A tryptophan, with its broad aromatic ring, is the landmark of this site on a ProQ/FinO family protein from an unclassified Ensifer. The surrounding surface is mostly helical and mixes arginines with tyrosines and aliphatic side chains. The binder is a 64-residue minibinder.

Target sequence: MRDRPSPTRAFKGSSGQVLAREKDVSRGAAINELLTRRIAVLPANVGDPIQPFALGLWKEIRCLLKPELSVSTLRKATGCYVYSRGYQLAMAQPGSVRYDINGLPVETVSDNDRLSAQIIHARLRTGSTRKTP

Starting binder: MSKKFEALWDAMGNLDYSGAKKAIKKMSKEEFEEFIKDNKGDPEFVKAAKILKRILEEEEEDEQ

Co-folded model of the target and the binder:
């Protein structure tokens, strides 16, 4: 019996890219709706790569916030996206890279941040915040 | 909101997990619970903060 391997999960020897699903695109759109212009680092379509944010990108995004909207609203939309399962999985990949606001690579994700993302991703998949047996 | 809350907010918003764990480590149990209450309108963010706290606690247990 010869099987066709299912599309490999990004956590097991995949290409290292995590692709946006409908919810990831929707979360990115919710951020873009708050901004005076769209930013390229967010996935626009299903199948676009999820691109981890550069450190400090939050401040650049905040500068684009529509003047009538509160920073708290933007932080909630951003938090919903960056703490999503897809985003954490993208952070968790071996050799994962952070991207600037234009979608250009700027640095690798640190080992500590990648390991934390692996744990967060696993716990988000199970729905558990606790992992003390 | 205290400066501890701002530090955790900023670290989590930048996906600076090392910084977020450091910020959580400086909080009392009561301060962390207050942080959670202040952010209850963002359930995914709250869940992530709780996971980070749990990870920090597990790391400290493993070091002993």
């Amino acid at each position: 019996m010869r099987d066709r391997p299912s599309p490999t999960r990004a956590f097991k020897g995949s290409s290292g890219q995590v692709l946006a699903r409908e919810k990831d695109v929707s979360r990115g759109a919710a951020i873009n709706e708050l901004l005076t212009r769209r930013i390229a680092v967010l996935p626009a379509n299903v199948g676009d790569p999820i691109q981890p944010f550069a450190l400090g990108l939050w401040k650049e995004i905040r500068c684009l916030l529509k003047p009538e909207l509160s920073v708290s609203t933007l932080r909630k939309a951003t938090g919903c996206y960056v703490y999503s399962r897809g985003y954490q999985l993208a952070m968790a990949q071996p050799g994962s890279v952070r991207y600037d606001i234009n979608g250009l690579p700027v640095e690798t994700v640190s080992d500590n941040d990648r390991l934390s993302a692996q744990i967060i991703h696993a716990r988000l998949r199970t729905g558990s915040t606790r992992k003390t047996p | 909101m205290s400066k501890k809350f701002e530090a955790l907010w900023d670290a989590m918003g930048n996906l600076d997990y090392s910084g977020a764990k450091k910020a959580i480590k400086k909080m009392s149990k009561e301060e962390f619970e207050e942080f959670i209450k202040d952010n209850k309108g963002d359930p995914e963010f709250v869940k992530a903060a709780k996971i980070l706290k749990r990870i920090l606690e597990e790391e400290e247990e493993d070091e002993q």

Every structure here, and every verdict on whether binding rises, falls or holds, comes from computation rather than measurement. Each mutant applies its edits to the running best and is compared with it.

## Mutant 1: K47Y and I51Y

Both edits put tyrosine on the binder's fourth helix. The starting design has no reliable placement on the target, so neither old residue has known contacts. As far as binding the target goes, the pair is predicted to be detrimental. The mutant cannot be placed reliably either, which leaves no structural explanation.

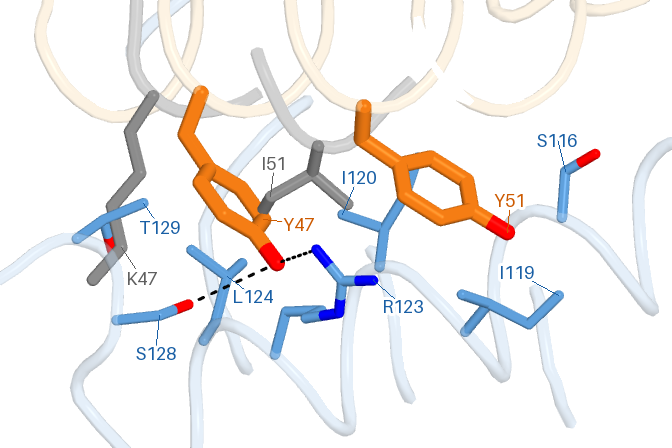
K47Y and I51Y near target I120, R123 and L124, with old side chains gray, new ones orange and target residues blue. Throughout, dashed lines are the polar contacts of just the one model drawn; the text goes by what most predictions agree on, which may be fewer bonds.

## Mutant 2: G13L and S18E

G13L adds a side chain to the binder's first helix, and S18E puts an acid on its second. Again, the old residues have no dependable contacts. Our model suggests that these edits enhance recognition of the target, and the mutant becomes the running best.

The binder now takes a defined position, with L13 against target W58, R75 and T78, and E18 against target N112. Leucine offers nonpolar surface that glycine lacks and favors a helix, so it may help seat the binder, though E18 could share the credit.

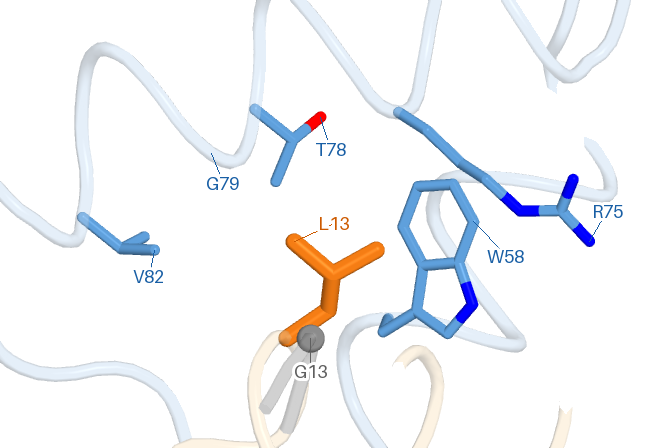
G13L beside target W58, R75 and T78.

## Mutant 3: L13W and Y17K

L13W enlarges the leucine just added. Y17K replaces a second-helix tyrosine that lies against target Y83, D113, S116, A117 and I120 and hydrogen-bonds to Q88. Predicted affinity after these edits stands below that of the running best.

W13 finds target F53, W58, T78 and V82, but K17 only grazes S116. The binder shifts, and its N14 loses hydrogen bonds to the target. A flexible lysine probably cannot stand in for the ring, and the bulky tryptophan may add to the displacement.

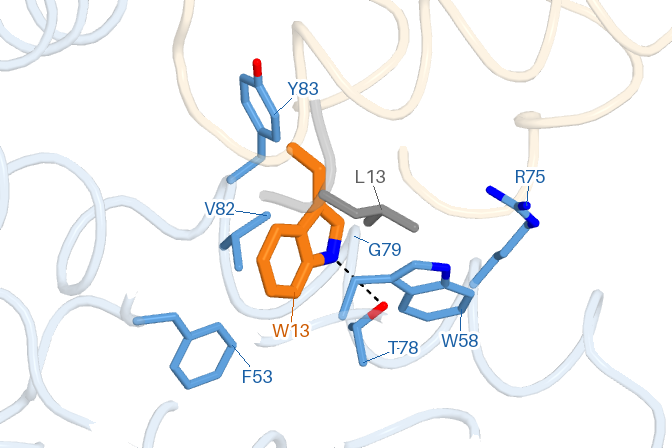
L13W among target F53, W58, T78 and V82.

## Mutant 4: M1W and N14W

M1W changes the binder's first residue, which just brushes target R75. N14W replaces a first-helix asparagine that hydrogen-bonds to the backbone of target G56 and W58. Once these edits are introduced, the design is expected to be a weaker binder.

It no longer settles into a reliable position. A plausible cause is that tryptophan cannot reproduce the small amide's backbone bonds, although M1W is not ruled out.

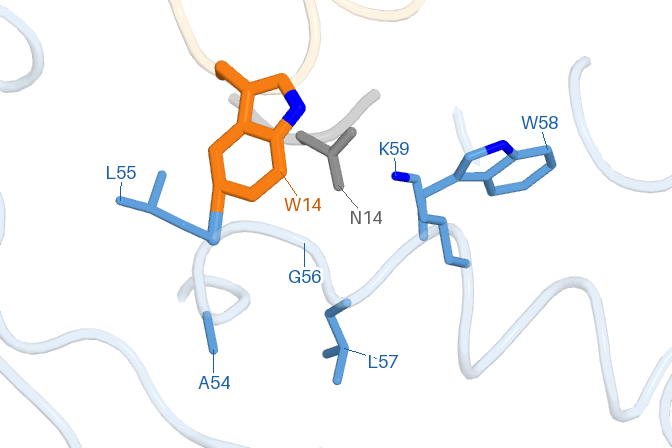
N14W beside target G56, L57 and W58.

## Mutant 5: N14D and E44N

N14D turns that same amide into a carboxylate. E44N replaces a fourth-helix glutamate that forms a salt bridge with target R27. Together they leave the design a far stronger binder in the model, and both are carried forward.

D14 hydrogen-bonds to the backbone of target G56, L57 and W58. Backbone NH groups at the start of a helix make a natural seat for a carboxylate, which probably explains the fit. N44 gives up the salt bridge, bonds to the backbone of target Y83 and rests against Y83 and L124. Binder A48 also reaches target I120, and E18 bonds to N112. Either edit could drive the gain.

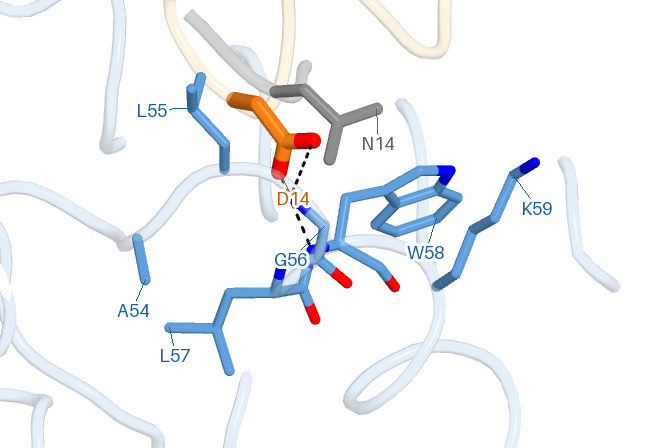
N14D beside target G56, L57 and W58.

## Mutant 6: K47I and I51V

On the binder's fourth helix, K47 lies against target R123 and L124 and bonds to the backbone of R123, while I51 touches I120 and R123. For binding the target, K47I with I51V is computed to be beneficial, making this the running best.

I47 keeps the packing without the hydrogen bond, and V51 adds target I119. Elsewhere, binder D10 gains salt bridges with target R62 and R75 and binder L15 meets F53, though E18 loses its bond to N112. Compact nonpolar groups may fit this helix face better, and removing a lysine beside an arginine may ease repulsion.

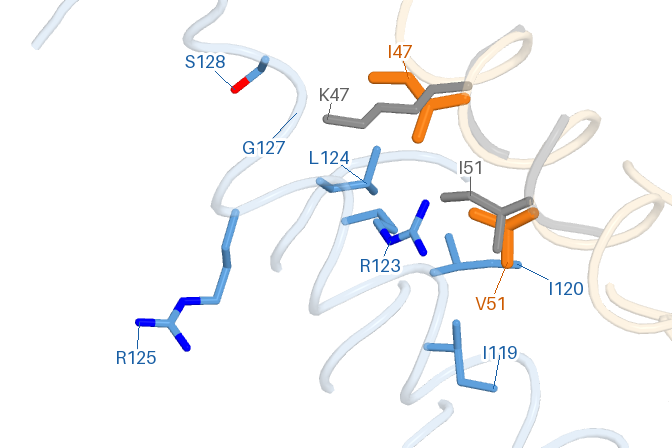
K47I and I51V facing target I119, I120, R123 and L124.

## Mutant 7: D14F and D16E

D14F removes the carboxylate bound to the backbone of target G56 through W58. D16E lengthens a loop aspartate that touches target L55 and sits near the like charge of D113. Our model suggests that the pair severely hinders recognition.

F14 rests on target L57 and W58 but cannot make the side-chain hydrogen bonds, the likeliest cost. E16 still touches L55, while binder D10 loses its bridge to target R62.

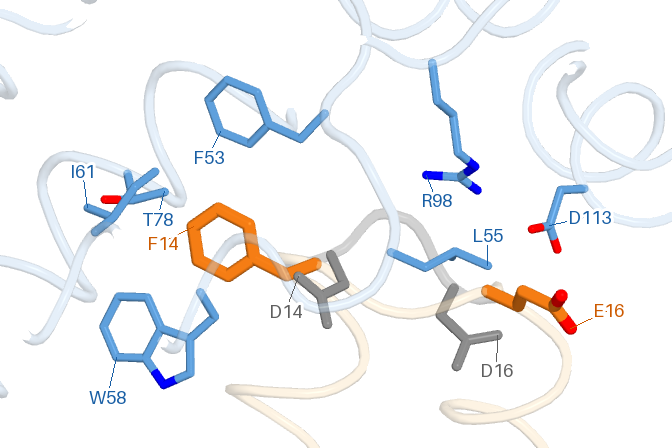
D14F and D16E near target L55, W58, R98 and D113.

## Mutant 8: D16Y and L52E

D16Y removes the loop's charge near target D113, and L52E replaces a fourth-helix leucine that leans on target I120. Modelled affinity falls far below that of the running best.

Y16 keeps target L55, but E52 makes no lasting contact. Binder L15 loses target F53, and binder Y17 loses Y83 and Q88. A charge in place of nonpolar packing may unsettle the interface, although the loop could also need its aspartate.

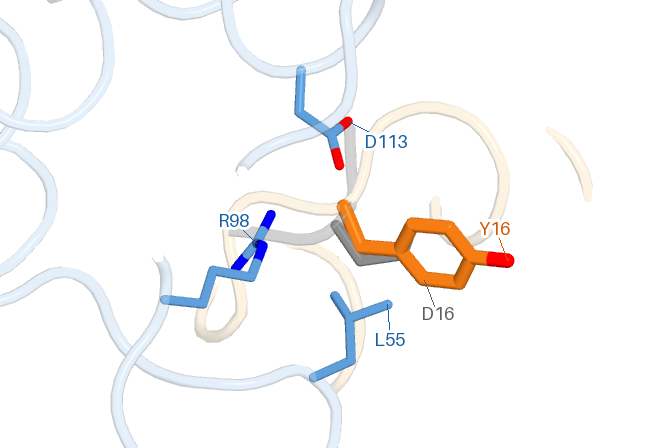
D16Y near target L55, R98 and D113.

## Mutant 9: D10N and Y17R

D10N neutralizes a first-helix aspartate that bonds to target W58 and pairs with R62 and R75. Y17R replaces the ring lying between target Y83 and I120. With these edits in place, the binder is predicted to hold less tightly.

N10 keeps W58 but cannot form salt bridges, and binder E6 picks up target R62. R17 bonds to target S116 but leaves Y83, Q88 and I120. Both the lost charge and the lost ring plausibly contribute.

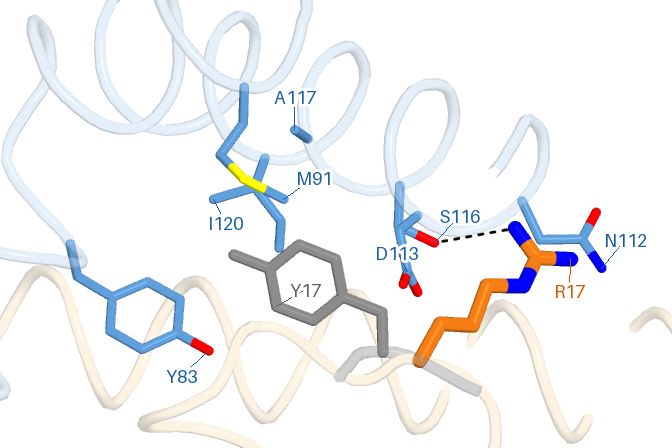
Y17R near target Y83, N112, S116 and I120.

## Mutant 10: D16N and Y17D

D16N neutralizes the loop residue touching target L55, while Y17D puts an acid in place of the tyrosine that reaches target Y83 and Q88. The edits leave the design a much weaker binder, by prediction.

N16 still touches L55. D17 bonds to target S116 but gives up the ring's nonpolar contacts and sits close to the acidic D113, probably a poor trade. Binder D10 also loses its salt bridges.

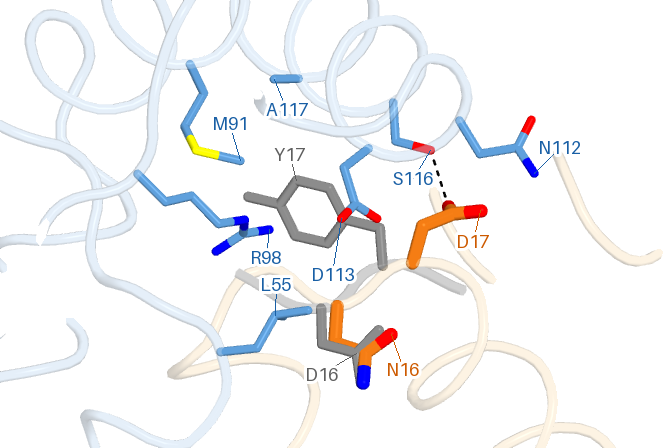
D16N and Y17D near target L55, D113 and S116.

## Mutant 11: F45K and I55Y

These edits alter the binder's fourth helix, where F45 touches target Y83 and I55 touches target S116 and I119. As far as binding goes, the pair is expected to be strongly detrimental.

K45 still reaches Y83, but Y55 has no stable partner on the target. Tyrosine may be too large for that spot, and lysine may weaken the binder's own nonpolar packing.

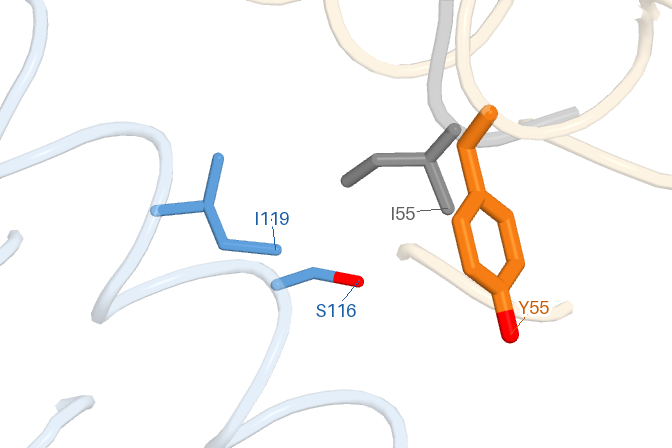
I55Y beside target S116 and I119.

## Mutant 12: L15A and E18I

L15A shortens a loop leucine that touches target F53, V82, Y83, Y87 and M91. E18I removes an acid that rests on target N112, near D113. Our model suggests that recognition is essentially unaffected, and the running best stays.

A15 keeps only target M91 and its backbone bond to R98, I18 keeps N112, and binder D10 loses its salt bridges. Relief of the repulsion with D113 might offset these losses, but the contacts do not settle why so little changes.

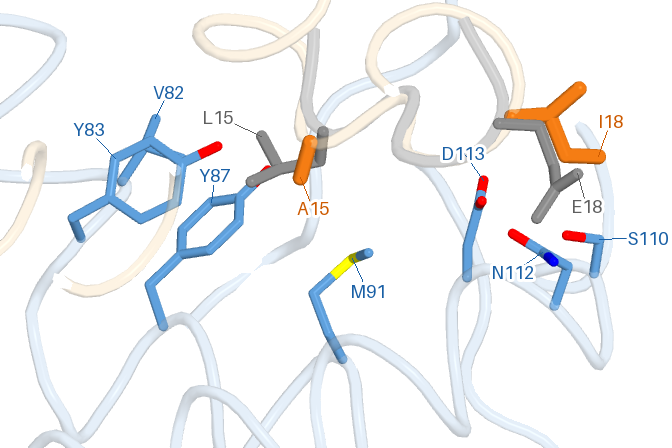
L15A and E18I near target Y83, M91, N112 and D113.

## Mutant 13: L13M and V51F

L13M replaces the leucine against target W58, R75 and T78, and V51F enlarges the valine against target I119, I120 and R123. Computed affinity afterward stands far below that of the running best.

M13 keeps the leucine's partners and adds target G79, whereas F51 retains only R123. This points toward the ring being too bulky between the helices, without clearing methionine.

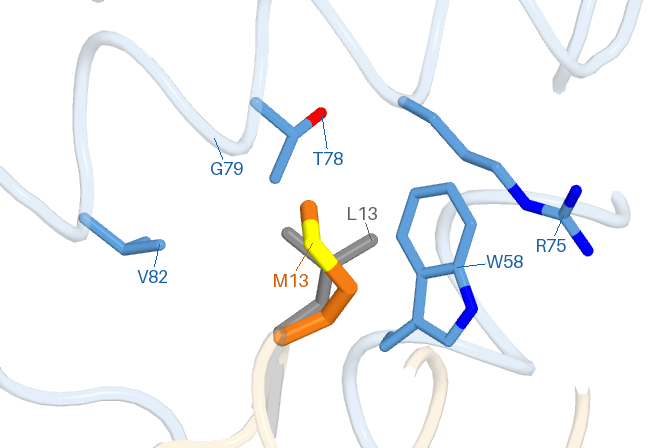
L13M beside target W58, R75, T78 and G79.

## Mutant 14: M1K and L13W

M1K replaces the methionine now resting on target R75, and L13W again enlarges the leucine beside target W58. Once both are introduced, the model expects a far weaker binder.

K1 makes no steady contact. W13 touches target W58, R75 and G79, but binder D10 loses W58 and R62. Tryptophan may crowd out its neighbor, and R75 may repel the lysine.

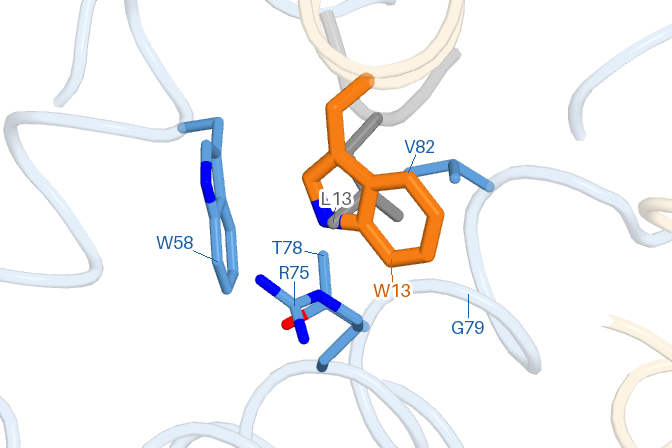
L13W beside target W58, R75 and G79.

## Mutant 15: L13G and Y17F

L13G strips away the side chain against target W58, R75 and T78. Y17F removes the hydroxyl from the tyrosine bonded to target Q88. The pair leaves the design a weaker binder in the prediction.

G13 only skims the target. F17 keeps the ring's packing and adds target M91, but loses the bond to Q88. The space left by leucine is a likely cost, though the hydroxyl may matter too.

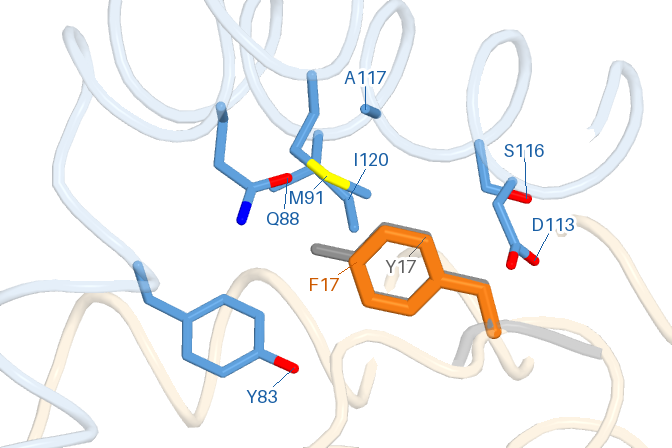
Y17F among target Y83, Q88, M91 and I120.

## Mutant 16: M1Y and A48S

M1Y replaces the methionine on target R75, and A48S adds a hydroxyl to a fourth-helix alanine touching target Y83 and I120. For binding the target, these edits are predicted to be detrimental.

Y1 makes only glancing contact with target S72 and R75, while S48 keeps alanine's partners. A polar group in that nonpolar spot may be costly, but the contacts say little.

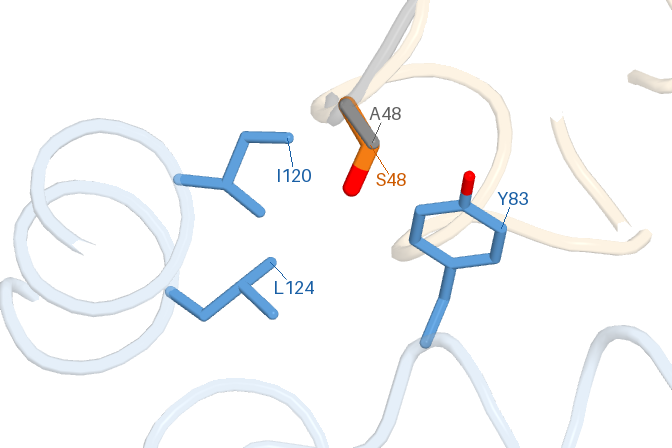
A48S near target Y83, I120 and L124.

## What the target wants

The best design overall is mutant 6, which carries G13L, N14D, S18E, E44N, K47I and I51V. Its modelled interface is well defined, and it is predicted to bind far better than the start.

Final binder: MSKKFEALWDAMLDLDYEGAKKAIKKMSKEEFEEFIKDNKGDPNFVIAAKVLKRILEEEEEDEQ

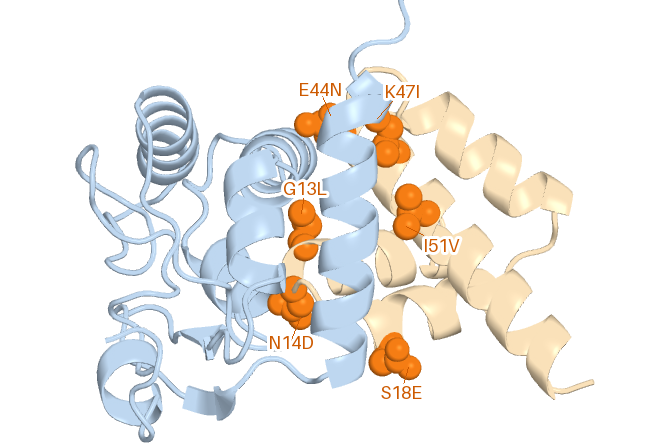
The final complex, with the target pale blue, the binder pale orange and side chains that differ from the start as orange spheres.

Because the edits come in pairs, each preference is an inference. Around target W58, the predictions favor leucine at binder position 13 and aspartate at 14, where it can bond to the target backbone. An acid at binder position 10 complements target R62 and R75, though mutant 12 loses those bridges at no apparent net cost. At binder position 17, they favor tyrosine, packed against target Y83 and I120 and bonded to Q88.

Along the binder's fourth helix, they favor asparagine at 44, phenylalanine at 45 and compact nonpolar residues at 47, 48, 51, 52 and 55, facing target Y83 and the stretch from S116 to L124. Binder positions 15 and 18 appear more forgiving, at least when changed together, while no tested replacement of binder M1 or D16 is part of an improvement. The predictions argue against large rings at binder positions 13, 14, 51 and 55, glycine at 13, and charges at 17, 45 and 52.